A nanobody against a Patescibacteria peptidase A2 domain-containing protein

The starting design is a nanobody that meets this target with its three CDR loops and part of its framework.

Target: MKFPYLKQPNLLNPQQPWISRPIIPIRISHKNNSLNISALIDSGADFCLFHSEIGRRLDIEIEKGKTLKFFGIEGSPINAHLHLVKIQVIDIDHSVTIPIAFTESPGVVAILGQLGFFDNFRIKFEKDRNIIEVTPVKRK

Starting nanobody: QVQLVESGGGLVQAGGSLRLSCAASGSIFGIDYMGWYRQAPGKQRELVAAILKSGSTRYADSVKGRFTLSRDNAKNTVYLQMNSLKPEDTAVYYCNVGELAAYWGQGTQVTVSS

All structures and binding outcomes here are computational predictions, not experimental measurements. Numbering runs sequentially along each chain, without an antibody scheme.

The binder's framework and CDR2 cover the target's N-terminal stretch from Pro4 to Trp18. Binder Phe29 rests on target His51, Glu53 and Val109, while Glu99 in CDR3 forms a salt bridge with target Arg21. Each mutant is compared with the parent sequence, the best design so far.

1. Gly98Pro changes a CDR3 residue that grazes target Gln8. The mutant scores level with the parent sequence. Proline brushes target Val109 instead, while binder Phe29 loses contacts and Glu99 loses its backbone hydrogen bond to target Gln8. The stiffer residue seems tolerated but is not kept.

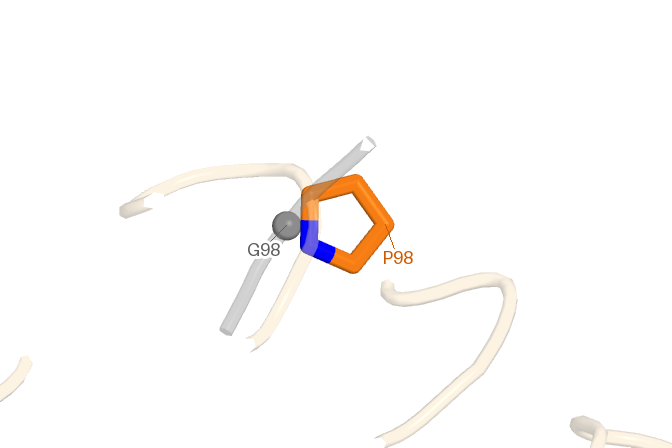
Gly98Pro, with no target residue close enough to draw; close-ups show old side chains gray, new ones orange and target residues blue. In every panel, a dashed line is a polar contact in that particular model; the text counts only contacts that most of the models share.

2. Tyr103Lys replaces a CDR3 ring that lies against Arg57 in a target helix. The modelled interface deteriorates, and no reliable pose emerges. A positive charge beside arginine is a plausible cause.

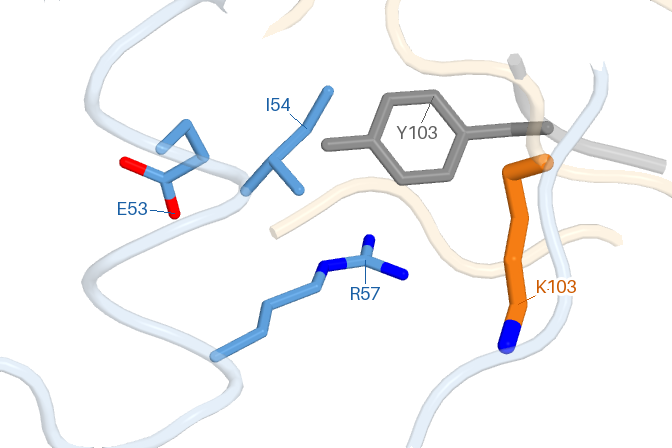
Tyr103Lys laid onto the earlier pose, with target Glu53, Ile54 and Arg57.

3. Leu52Tyr alters a CDR2 residue that contacts target Pro9 and Leu11. The mutant is predicted to bind worse and cannot be placed confidently. The longer ring may fit this small hydrophobic patch poorly.

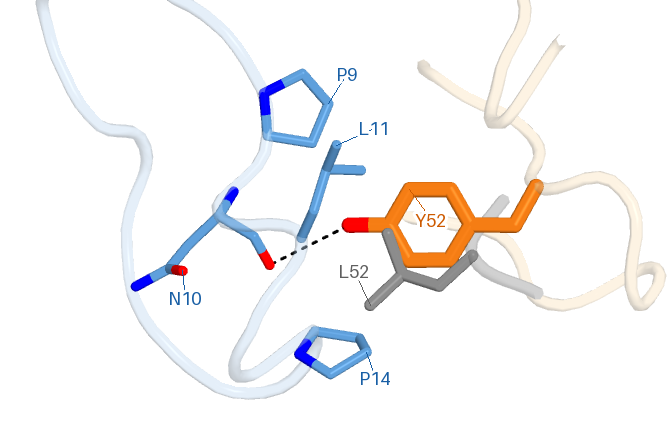
Leu52Tyr with target Pro9, Asn10, Leu11 and Pro14.

4. Leu100Tyr enlarges a CDR3 side chain resting on target Val109. Predicted binding is essentially unchanged. Tyrosine makes the same contact, so its extra bulk apparently adds little, and leucine stays.

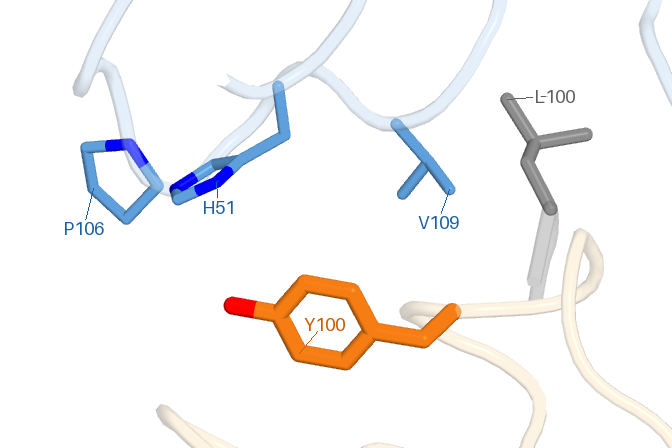
Leu100Tyr with target His51, Pro106 and Val109.

5. Ala50Pro and Leu100Phe change residues touching target Pro9 and Val109, respectively. The pair scores below the parent sequence, with no dependable pose. Proline could disturb the strand entering CDR2, but neither substitution is tested alone.

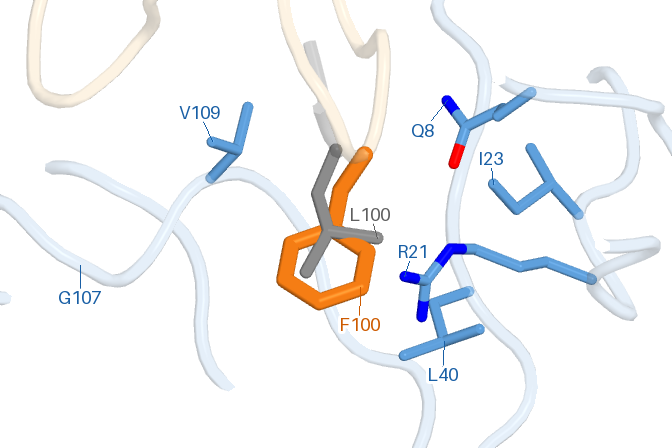
Leu100Phe with target Gln8, Arg21, Leu40 and Val109 among its neighbours.

6. Tyr103Leu returns to the ring against target Arg57. The modelled interface improves, and this becomes the parent sequence. Leucine keeps that contact, although binder Glu99 loses its salt bridge and backbone hydrogen bond, and Phe29 leaves target Val109. The contacts do not explain the gain; perhaps a compact aliphatic group better suits nearby target Leu35, Ile37 and Ile54.

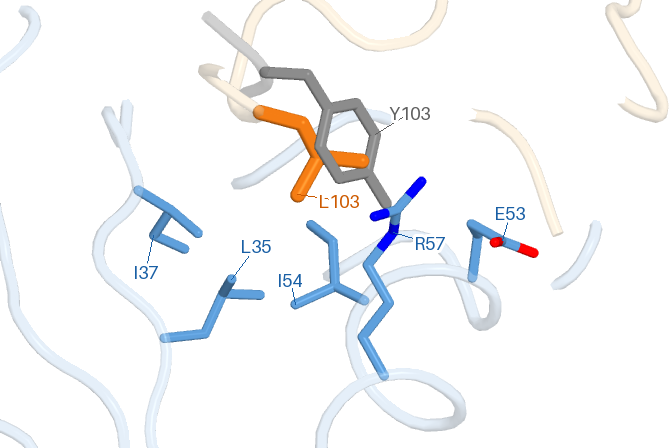
Tyr103Leu with target Leu35, Ile37, Glu53, Ile54 and Arg57.

7. Asp32Tyr changes a CDR1 residue against target Leu11, and Leu100Ile changes one now only skimming target Glu53 and Val109. Together they are predicted to bind worse. Tyr32 hydrogen-bonds to the target's Pro106 backbone, Ile100 contacts Val109, and binder Glu99 regains its bond to Gln8, but Phe29 leaves target His51. The new hydrogen bonds evidently do not suffice, and the cost cannot be assigned to either substitution.

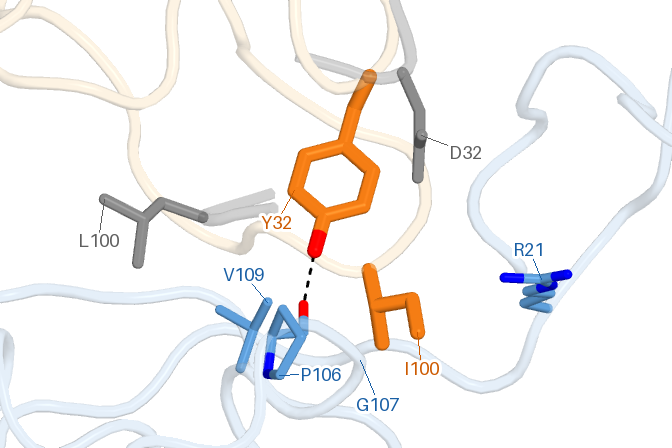
Asp32Tyr and Leu100Ile with target Arg21, Pro106, Gly107 and Val109.

8. Tyr33His alters the CDR1 ring on target Pro9, while Arg58Phe replaces a CDR2 side chain lying on target Pro17 and Trp18. The modelled interface deteriorates. Both keep their partners, and His33 adds target Leu11. However, binder Leu47 trades target Lys7 and Trp18 for Pro9, and Trp104 loses its packing against target Ser38, so poorer framework seating may be responsible.

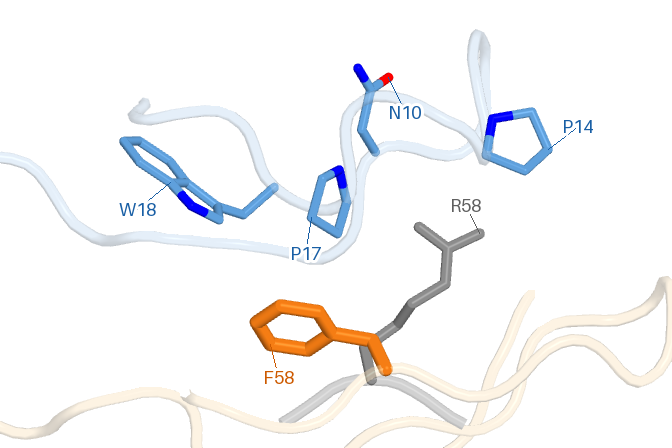
Arg58Phe with target Asn10, Pro14, Pro17 and Trp18.

9. Ala102Arg changes a CDR3 residue whose backbone hydrogen-bonds to that of Ser38 in a target strand. The mutant scores far below the parent sequence and has no trustworthy pose. Backbone pairing holds the chains close, probably leaving little room for a long, charged side chain among the target's hydrophobic residues.

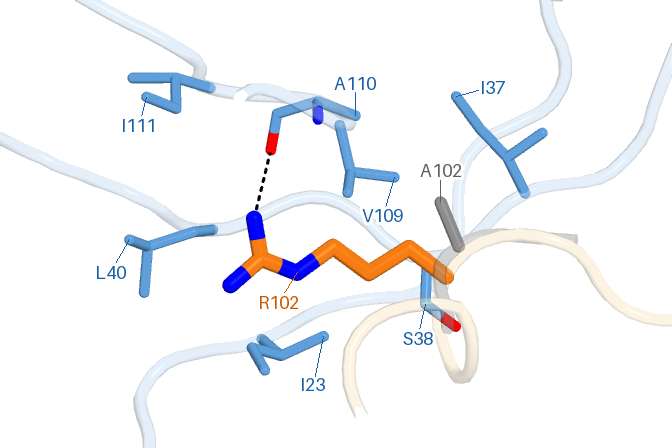
Ala102Arg with target Ile23, Ile37, Ser38, Leu40 and Val109 to Ile111.

10. Tyr33Ile puts a branched side chain in place of the ring on target Pro9. Predicted binding worsens, and the placement becomes uncertain. Aromatic faces stack well on proline, which hydrophobicity alone may not replace.

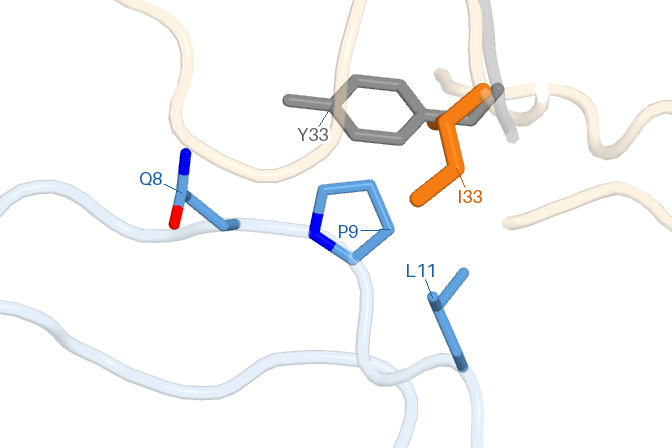
Tyr33Ile with target Gln8, Pro9 and Leu11.

11. Leu103Asp introduces an acid where leucine meets target Arg57. The modelled interface deteriorates sharply, leaving no credible pose. Although a salt bridge might seem possible, target Glu53 and several hydrophobic residues are also close. Given the lysine result, this site appears to disfavor either charge.

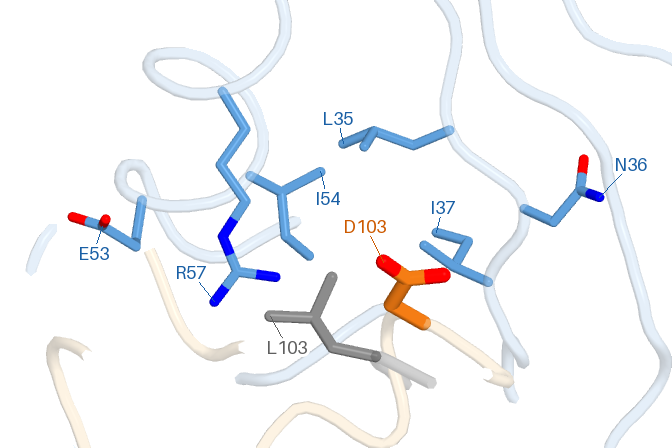
Leu103Asp with target Leu35, Ile37, Glu53, Ile54 and Arg57 among its neighbours.

12. Arg58Ile changes the residue on target Pro17 and Trp18, and Leu100Gly removes the side chain near target Glu53 and Val109. This mutant scores below the parent sequence. Ile58 keeps both partners and adds Pro9, while Gly100 only grazes target Gln8, Ile23 and Ser38. The Glu99 salt bridge returns and binder Phe29 and Ala102 reach target Val109, but Leu47 and Ala50 lose contacts. The gains and losses point to no single cause.

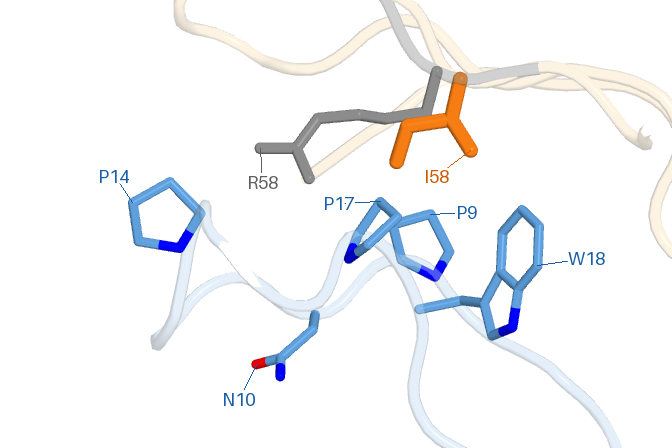
Arg58Ile with target Pro9, Asn10, Pro14, Pro17 and Trp18.

13. Tyr59Leu alters a CDR2 residue just within reach of target Trp18. The modelled interface holds steady. Leucine makes equally marginal contact, suggesting a peripheral position, and tyrosine is retained.

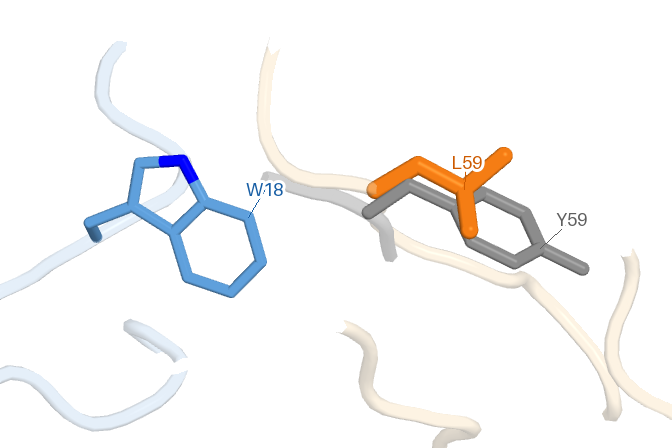
Tyr59Leu with target Trp18.

14. Tyr33Gly strips away the side chain on target Pro9. The mutant is predicted to bind worse, with no well-defined pose. Like isoleucine, glycine offers no flat face to the proline, which supports a role for the ring.

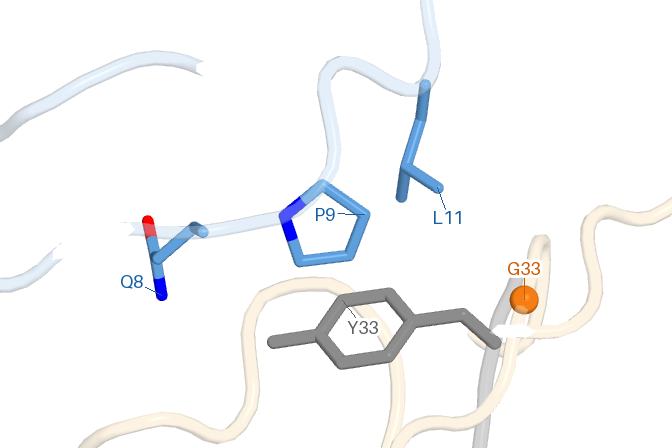
Tyr33Gly with target Gln8, Pro9 and Leu11.

15. Arg58Tyr changes the residue on target Pro17 and Trp18, this time alone. It scores above the parent sequence and is carried forward. Tyrosine keeps both contacts and binder Tyr33 gains target Leu11, though Phe29 leaves His51 and Leu47 leaves Trp18. A rigid ring plausibly suits proline and tryptophan better than flexible arginine does. The earlier phenylalanine came with Tyr33His, so it cannot show whether the hydroxyl matters.

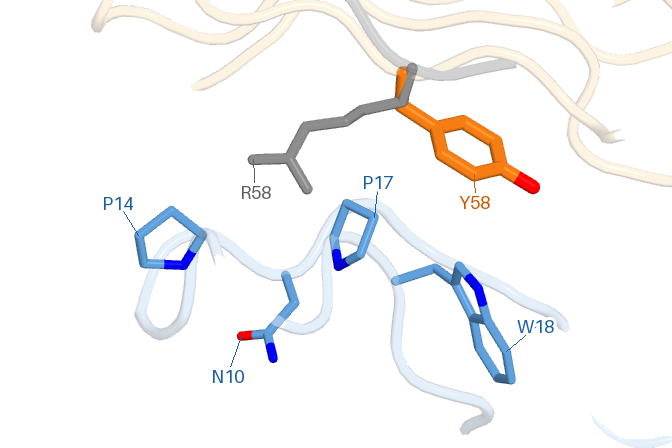
Arg58Tyr with target Asn10, Pro14, Pro17 and Trp18.

16. Leu100Phe and Leu103Tyr replace leucines that now contact target Glu53, and target Ile54 and Arg57, respectively. The mutant is predicted to bind far worse and cannot be placed reliably. It reverses an earlier gain, and two rings may crowd CDR3 against the helix, but their separate effects here are unknown.

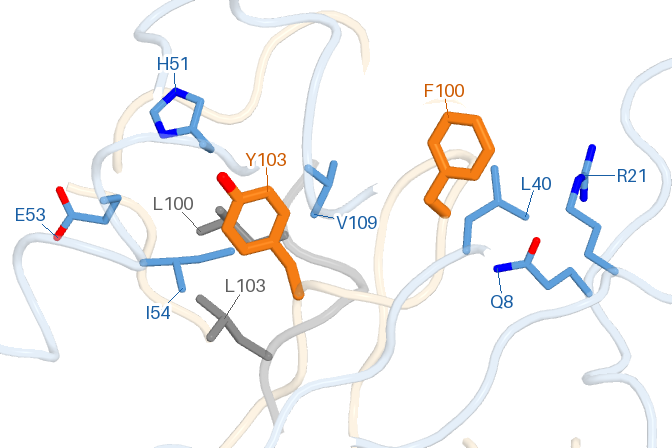
Leu100Phe and Leu103Tyr with target His51, Glu53, Ile54 and Val109 among their neighbours.

17. Ala101Gly changes a CDR3 residue grazing target Gln8 and Val109, and Ala102Thr changes the one backbone-paired with target Ser38. The modelled interface improves, and both are kept. The pose shifts: Gly101 lies lightly along target Ile23, Ser38 to Leu40, Val109 and Ala110, while Thr102 preserves the pairing. Binder Phe29 regains target His51 and Val109, Leu52 replaces Asp32 and Tyr33 on target Leu11, and Leu103 leaves Arg57. Glycine may let the loop settle closer while threonine favors an extended backbone, though neither can be credited alone.

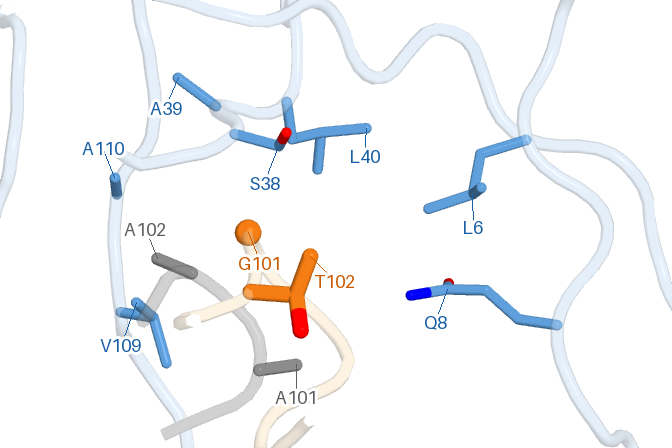
Ala101Gly and Ala102Thr with target Leu6, Gln8, Ser38 to Leu40, Val109 and Ala110.

The best design carries Arg58Tyr, Ala101Gly, Ala102Thr and Tyr103Leu. It scores far above the start, with moderate confidence in its predicted interface.

Final nanobody: QVQLVESGGGLVQAGGSLRLSCAASGSIFGIDYMGWYRQAPGKQRELVAAILKSGSTYYADSVKGRFTLSRDNAKNTVYLQMNSLKPEDTAVYYCNVGELGTLWGQGTQVTVSS

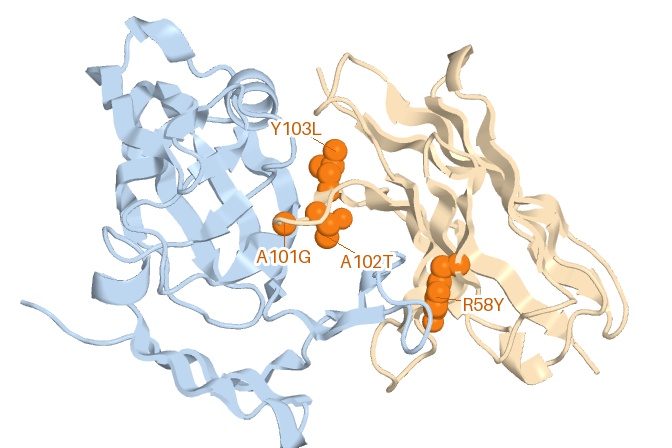
The final complex, with the target pale blue, the binder pale orange and the changed side chains as orange spheres.

The predictions favor a binder that covers the target's N-terminal stretch with rings and compact hydrophobic groups: Tyr33 and Ala50 on Pro9, Leu52 on Leu11, and Tyr58 on Pro17. Framework Tyr37, Gln44, Leu47 and Trp104 support this face, while Phe29 covers target His51, Glu53 and Val109.

In CDR3, the models favor close backbone contact. Glu99 hydrogen-bonds to target Gln8, Thr102 to Ser38, and Leu100 to Val109 and Ala110, with its side chain against Val108 and Ile111. Small residues suit binder positions 101 and 102, and leucine is the best of those tried at 103. The salt bridge to target Arg21 appears dispensable. The predictions argue against charge at binder position 103, arginine at 102, tyrosine at 52, and removing the ring at 33.